# Swapping side chains on a nanobody against an FkbM methyltransferase

Our target was a methyltransferase FkbM domain-containing protein from Pseudomonadota.

Target sequence: MFAGNLKPTSREIEVMGIKRKIFGYESDRYFGEIENHIANNTGLITEICCLKSPHVFLDIGANIGGTSLLAAASGAKIIAVEASPRNAELFRHTMKENNIEAELFQCAAGSGPSEVRFSETDFAAGSHVGREGEIAVQVRSIDSIVEDLDLHAVDLVKIDVEGYEAEVLRGAQRTLDHFKPVVVMEFNAYAIAMHTDESPRILADMVLDLAGEFEVDARGGMKVHNRETLESFMYQHMIHGCVNDLIWRPKN

Starting nanobody, numbered sequentially along the chain: DVQLVESGGGLVQPGGSLRLSCAYSGSDVIIIAIDWYRQAPGKERELVAGIPVAGLSSADSTNYADSVKGRFTISRDSAKNTVYLQMNSLKPEDTAVYYCNALAVKGLKLLDYWGQGTQVTVSS

Predicted structure:
Amino acid sequence: MFAGNLKPTSREIEVMGIKRKIFGYESDRYFGEIENHIANNTGLITEICCLKSPHVFLDIGANIGGTSLLAAASGAKIIAVEASPRNAELFRHTMKENNIEAELFQCAAGSGPSEVRFSETDFAAGSHVGREGEIAVQVRSIDSIVEDLDLHAVDLVKIDVEGYEAEVLRGAQRTLDHFKPVVVMEFNAYAIAMHTDESPRILADMVLDLAGEFEVDARGGMKVHNRETLESFMYQHMIHGCVNDLIWRPKN
Amino acid sequence: DVQLVESGGGLVQPGGSLRLSCAYSGSDVIIIAIDWYRQAPGKERELVAGIPVAGLSSADSTNYADSVKGRFTISRDSAKNTVYLQMNSLKPEDTAVYYCNALAVKGLKLLDYWGQGTQVTVSS
Repeated sequence: MFAGNLKPTSREIEVMGIKRKIFGYESDRYFGEIENHIANNTGLITEICCLKSPHVFLDIGANIGGTSLLAAASGAKIIAVEASPRNAELFRHTMKENNIEAELFQCAAGSGPSEVRFSETDFAAGSHVGREGEIAVQVRSIDSIVEDLDLHAVDLVKIDVEGYEAEVLRGAQRTLDHFKPVVVMEFNAYAIAMHTDESPRILADMVLDLAGEFEVDARGGMKVHNRETLESFMYQHMIHGCVNDLIWRPKN
Repeated sequence: DVQLVESGGGLVQPGGSLRLSCAYSGSDVIIIAIDWYRQAPGKERELVAGIPVAGLSSADSTNYADSVKGRFTISRDSAKNTVYLQMNSLKPEDTAVYYCNALAVKGLKLLDYWGQGTQVTVSS
């Protein structure tokens, strides 16, 4: 519905006391409410707002650039990956308009060089990898991107790719092992089940293999889960909307 | 809203030590850093030391004013929501009111909050 018939526009937003312009489509409700979408992600906001120069932020599933704008305002170097051609174009305009130097890779993050089907949705944050996708996009691993850029640090990784997270982790093993960044990863059992052949339980197991535990934002503060409490987490996740952000750090 | 409670000030001889505490709490905000400032009579408020209190990615990012490096140590106890300033080898020029400052985020806005202050007096 957005393609071809709509012109991007900009909105002024304030992030960390800095005025920025962000580009999006006028009819996209995600764009129209982007301050709320960013602000509601308390765990991610906390980690981003603690960044400073010369911290390095990997924005995997960068979308139209809202979280990257916030990280740049905190002084971080931005490395972004976005598979949607539509969202990537908006991201580039946003970074250029604000004079932010960011590296953008227009591809899906995954386990190897390959090609996958991808859906661009009317709600910009809903775009995803899936067998029924209308376009093909290239896949690159985080490890290959980090190597190509010869990065000496990775401090925070955001992973929000609407169900393709297990493949992202498979392609990030060397990066995670070497830099041991903090990872904020969307865990969305609905998107995993609907858009992939992956099991949500397998993704949770991968995180526990890497980190031994993870945190979720709960009403009384951050709540920690491990292998022994995983069943309780999965139950609470499923009955409370199937979306959580997991915060974790590789241990070994 | 944010509450800051400083404690641990007092009178001490030159060369002595004190430990300041800042207990912090907030609702509807994310407190990301606690800084200690001081203000001597007739002088401007100056930064002494700062420490991040949120986020795993910044856990080791403490900073100090040049005048206190090697003598003062800032630390945190996240379980108690408390930041400490250990002040060693105190000098008369360290005499000031010491203030706790919280840097916080509400939504996407950056806000400052100040404590009431605690007096530190270094005299023989």

Everything we say about binding comes from computed structures, with nothing measured.

## 1. Ile32Trp and Gly55Asp

What happened to predicted binding with Ile32Trp and Gly55Asp was that it fell sharply. In the binder's CDR1, Ile32 had rested against the target's Cys49, while Gly55 in CDR2 had grazed its Thr46, Glu47 and Cys50. The variant had no reliable pose, so we could only suspect crowding by tryptophan or repulsion between aspartate and Glu47.

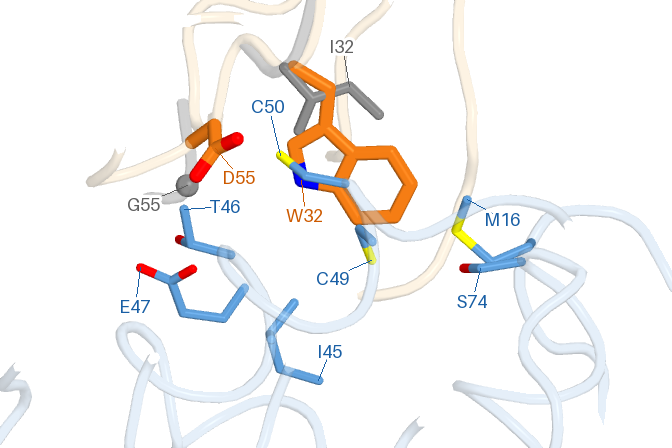
Ile32Trp and Gly55Asp laid onto the earlier pose near the target's Glu47 and Cys49, with old side chains gray, new ones orange and target residues blue. In every panel, a dashed line is a polar contact in that particular model; the description keeps to bonds found in a majority of the models.

## 2. Ile32Arg and Leu110Gln

Were the binder to take on Ile32Arg and Leu110Gln, the predicted result would be weaker binding. Arginine added a hydrogen bond to the target's Cys49 backbone, and glutamine in CDR3 stayed against its Met16. But the binder's Leu108 lost the target's Ala39, and perhaps the new bond could not repay that.

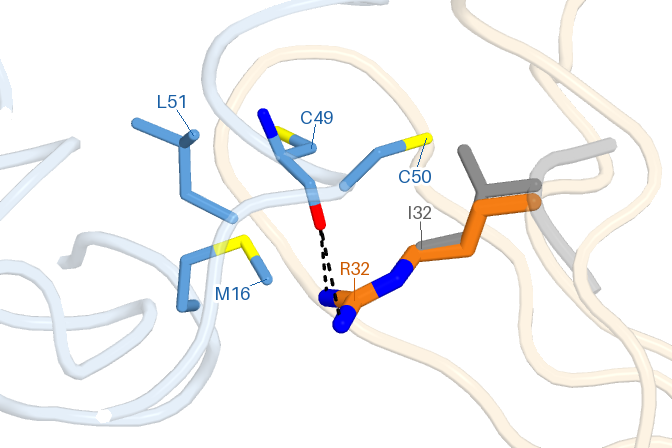
Ile32Arg beside the target's Cys49 and Cys50.

## 3. Leu108Val and Leu110Ile

The variant with Leu108Val and Leu110Ile might well bind less tightly than the running best, the model suggested. Leu108 had nestled among the target's Val15, Glu35, Ile38 and Ala39, with a backbone-to-backbone hydrogen bond to Met16, which Leu110 also touched. No dependable pose emerged; possibly side chains branching so near the backbone fitted poorly.

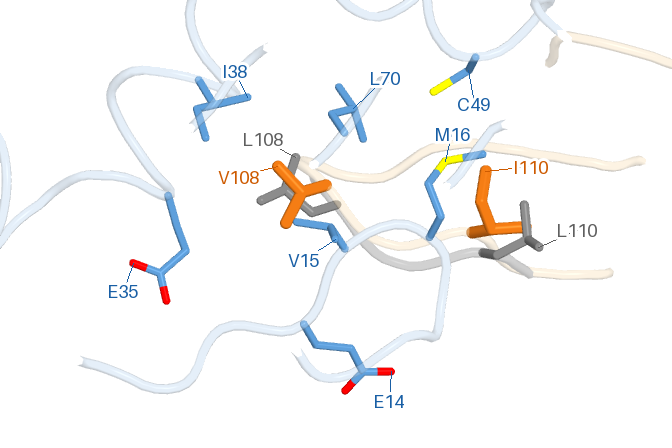
Leu108Val and Leu110Ile by the target's Val15, Met16 and Ile38.

## 4. Gly55Tyr and Gly107Ser

With Gly55Tyr and Gly107Ser, predicted binding went down. Both glycines had only skimmed the target, Gly55 at the helix carrying Glu47 and Gly107, in CDR3, at Ala39. Their small size or flexibility may have mattered, but the pose was too uncertain to tell.

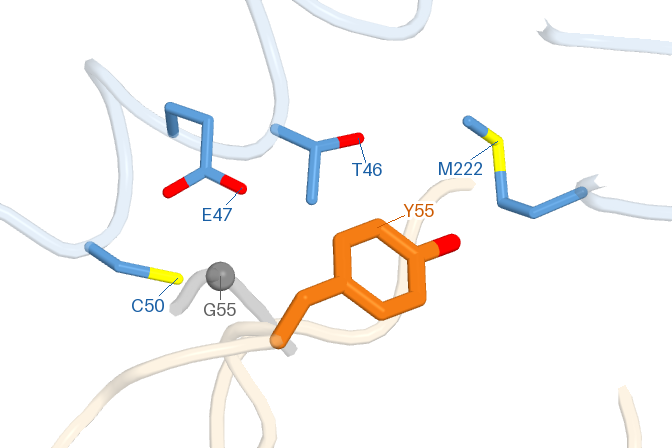
Gly55Tyr laid onto the earlier pose near the target's Thr46, Glu47 and Cys50.

## 5. Ile32Val and Leu108Glu

Giving the binder Ile32Val and Leu108Glu brought a large predicted loss of binding. Valine shortened the side chain facing the target's Cys49, and glutamate put a negative charge where leucine had met hydrophobic residues and the acidic Glu35. Either could have hurt, and no trustworthy pose remained to inspect.

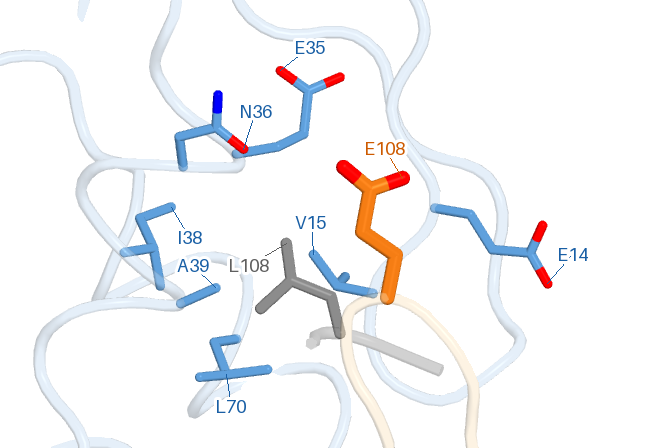
Leu108Glu laid onto the earlier pose near the target's Val15, Glu35 and Ile38.

## 6. Val105Phe and Gly107Arg

By prediction, the Val105Phe and Gly107Arg variant might well bind about as tightly as the running best. In CDR3, Val105 had touched the target's Cys49, and phenylalanine also reached Met16, Ile45 and Leu70. Arginine found no lasting partner. The wider contact brought no net gain, and we were still on the starting design.

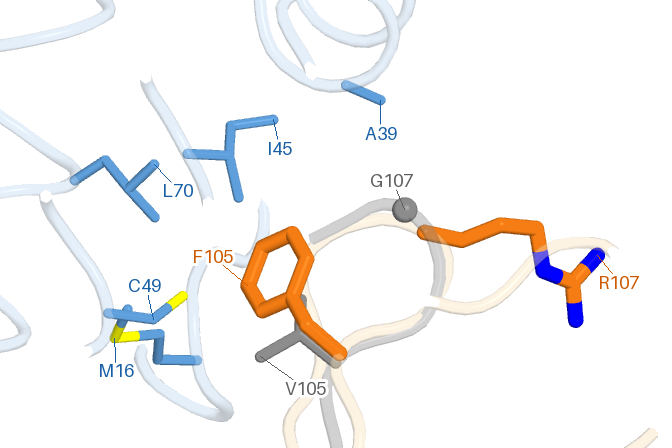
Val105Phe and Gly107Arg with the target's Met16, Ala39, Ile45, Cys49 and Leu70.

## 7. Ile30Leu and Leu108Gly

What Ile30Leu and Leu108Gly did to predicted binding was lower it. Ile30, in CDR1, had leaned on the target's helical Thr42 and Thr46. Glycine at binder position 108 removed a well-packed side chain entirely, a plausible cost, though without a settled pose we could not apportion blame.

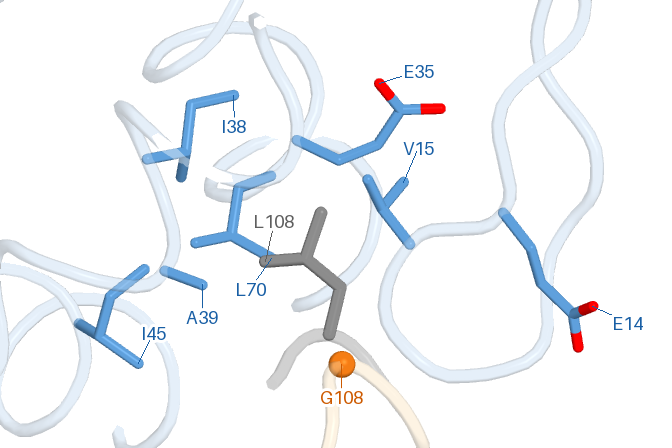
Leu108Gly laid onto the earlier pose near the target's Val15, Ile38 and Ala39.

## 8. Ile32Leu and Ser58Ala

Were the binder to adopt Ile32Leu and Ser58Ala, the expected result would be improved binding. Leucine kept the contact with the target's Cys49, and alanine in CDR2 kept serine's contact with Cys50. Unchanged partners explained little, though nonpolar side chains plausibly suited these cysteines. Both swaps entered the running best.

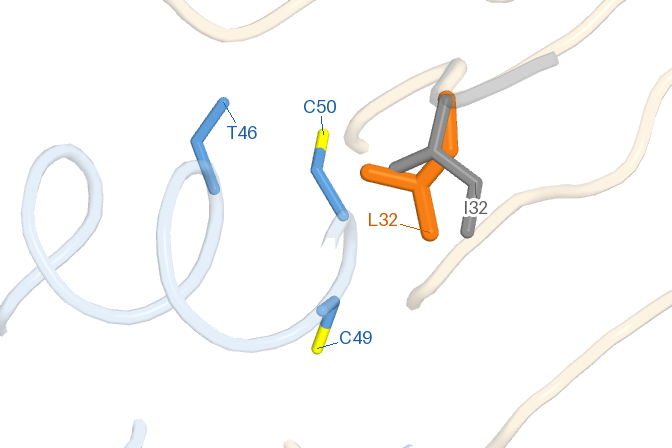
Ile32Leu by the target's Thr46, Cys49 and Cys50.

## 9. Leu103Arg and Leu110Glu

The Leu103Arg and Leu110Glu variant might well bind more tightly than the running best, by prediction. In CDR3, Leu103 had lacked a steady partner, and arginine just brushed the target's Cys49. Glutamate lay against Met16, as leucine had. These small differences did not account for the gain, but both swaps were carried forward.

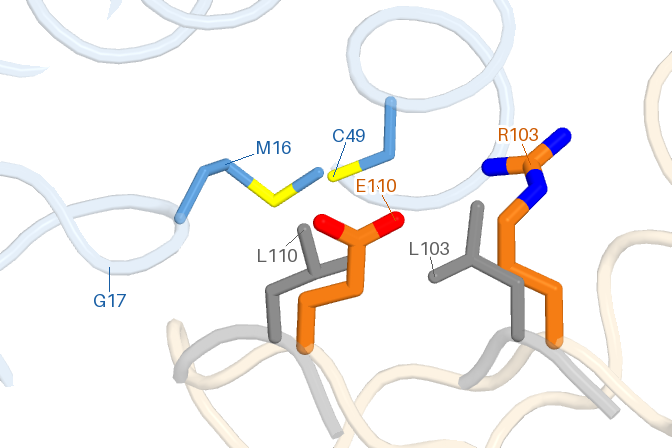
Leu103Arg and Leu110Glu near the target's Met16 and Cys49.

## 10. Leu32Tyr and Leu108Lys

With Leu32Tyr and Leu108Lys, computed binding dropped steeply. Leu32 had by now been touching the target's Thr46 as well as Cys49. Tyrosine may have been too bulky there, or lysine too polar beside the target's Val15 and Ile38; the model could not place this variant with confidence.

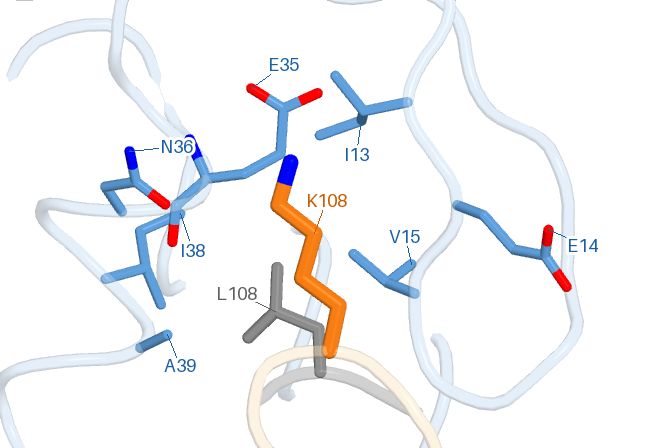
Leu108Lys laid onto the earlier pose near the target's Val15, Glu35 and Ile38.

## 11. Leu56Gln and Ser57Asp

Taking on Leu56Gln and Ser57Asp in CDR2 cost the binder some predicted affinity. Glutamine preserved leucine's contact with the target's Val182 and its backbone hydrogen bond to Glu47. Aspartate formed a salt bridge with the target's Arg249, but gave up serine's hydrogen bonds to Glu47 and its contact with Val182. The binder's Leu32 also lost Thr46, and its Ala58 lost Cys50. The salt bridge apparently could not compensate.

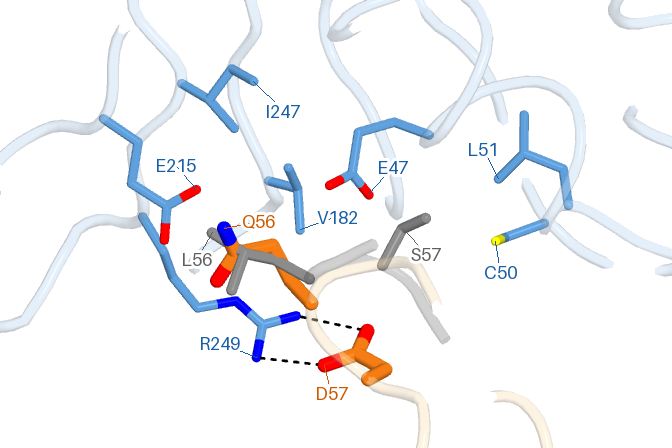
Leu56Gln and Ser57Asp among the target's Glu47, Val182 and Arg249.

## 12. Leu56Val and Val105Asn

The Leu56Val and Val105Asn variant might well bind far less tightly than the running best, the model indicated. Leu56 had engaged the target's Glu47 and Val182, and Val105 its Met16 and Cys49. Shortening one and making the other polar might have weakened both patches, although no firm pose confirmed it.

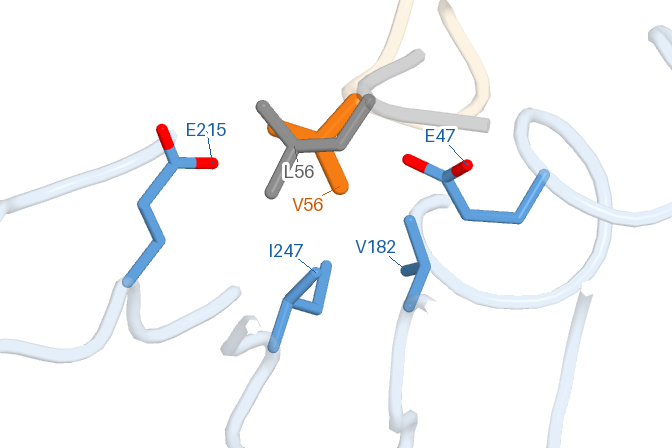
Leu56Val near the target's Glu47, Val182 and Ile247.

## 13. Ala58Ser and Lys106Gln

What happened to predicted binding with Ala58Ser and Lys106Gln was that it stayed about level. Serine touched the target's Cys50 just as alanine had, and neither side chain at CDR3 position 106 held a steady contact. This hinted that the leucine had mattered more in variant 8. Neither swap was kept.

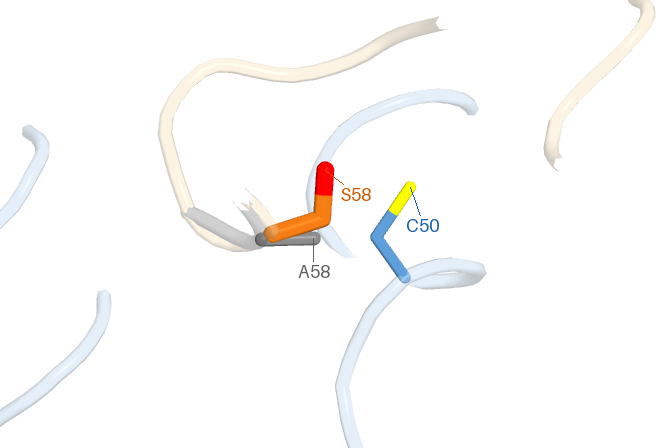
Ala58Ser beside the target's Cys50.

## 14. Gly55Asn and Leu108Ile

Were the binder to acquire Gly55Asn and Leu108Ile, the predicted result would be much weaker binding. Asparagine hydrogen-bonded to the target's Glu215, while isoleucine kept most of leucine's contacts, trading Ala39 for Glu14. Meanwhile, the binder's Ser57 lost all its hydrogen bonds to the target's Glu47. Perhaps replacing the nearby glycine had displaced CDR2.

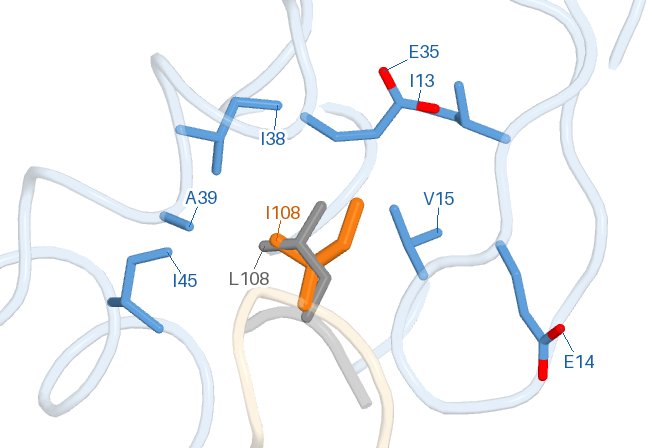
Leu108Ile among the target's Glu14, Val15, Ile38 and Ala39.

## 15. Ser57Leu

Taken alone, Ser57Leu might well make the binder hold more tightly than the running best, according to the prediction. Of serine's hydrogen bonds to the target's Glu47, leucine retained only the one from its own backbone. It kept Val182, however, and added Cys50, Leu51, His55 and Asp155. The binder's neighboring Leu56 also gained the target's Glu215, Ile247 and Trp248. Broader packing seemingly outweighed the lost bonds, and this swap joined the running best.

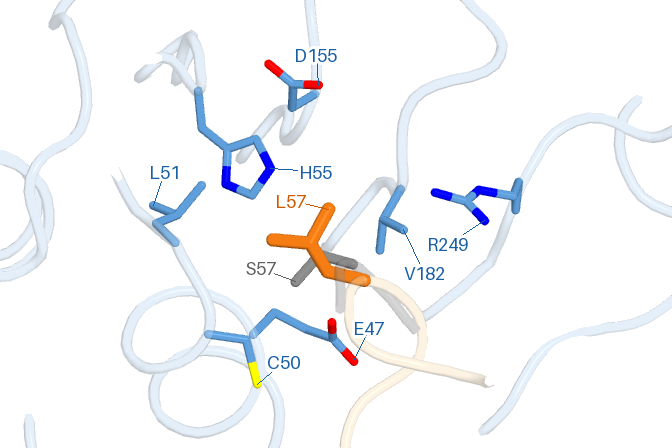
Ser57Leu among the target's Glu47, Cys50, Leu51, His55, Asp155 and Val182.

## 16. Ala54Asn

With Ala54Asn, predicted binding hardly moved. At this CDR2 position, both side chains merely grazed the target's Thr46 and Cys50, suggesting a peripheral role. The binder's Leu56 lost its contact with the target's Glu215, and the swap was not kept.

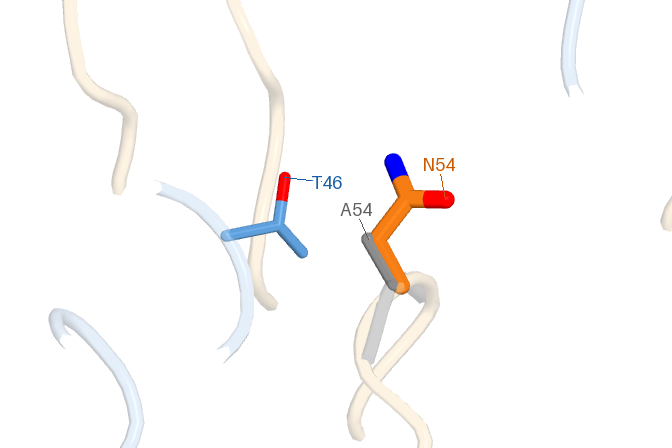
Ala54Asn near the target's Thr46.

## What the target wanted

The best design overall came from variant 15 and carried Ile32Leu, Ser57Leu, Ser58Ala, Leu103Arg and Leu110Glu. Its interface was confidently modelled, and its predicted binding was far better than at the start.

Final sequence: DVQLVESGGGLVQPGGSLRLSCAYSGSDVIILAIDWYRQAPGKERELVAGIPVAGLLAADSTNYADSVKGRFTISRDSAKNTVYLQMNSLKPEDTAVYYCNARAVKGLKELDYWGQGTQVTVSS

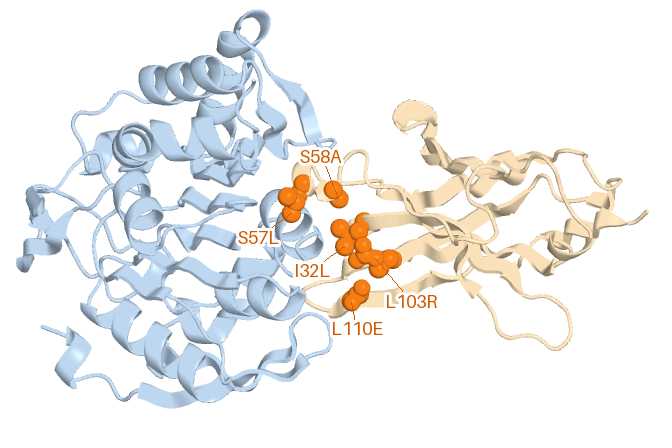
The final complex, target pale blue and binder pale orange, with side chains that differ from the start as orange spheres.

The predictions favored mainly aliphatic side chains. In CDR1, Ile30 and Leu32 covered the target's helical surface from Thr42 to Cys49. In CDR2, Leu56 and Leu57 packed around the target's Val182 while their backbones bonded to Glu47, and a small residue at 58 met Cys50. In CDR3, Val105 lay against the target's Met16 and Cys49, and Leu108 sat by its Val15, Ile38 and Ala39, bonding to the Met16 backbone. The binder could carry charge at 103 and 110.

The predictions also favored leaving the binder's Gly55 and Leu108 alone, and avoiding aromatics or arginine at 32 and aspartate at 57. Every variant with such a change fared worse, although each carried two swaps, so individual blame remained uncertain. New polar bonds did not pay where existing contacts were lost, and the clearest single gain came from a leucine that extended the packing while preserving its backbone hydrogen bond.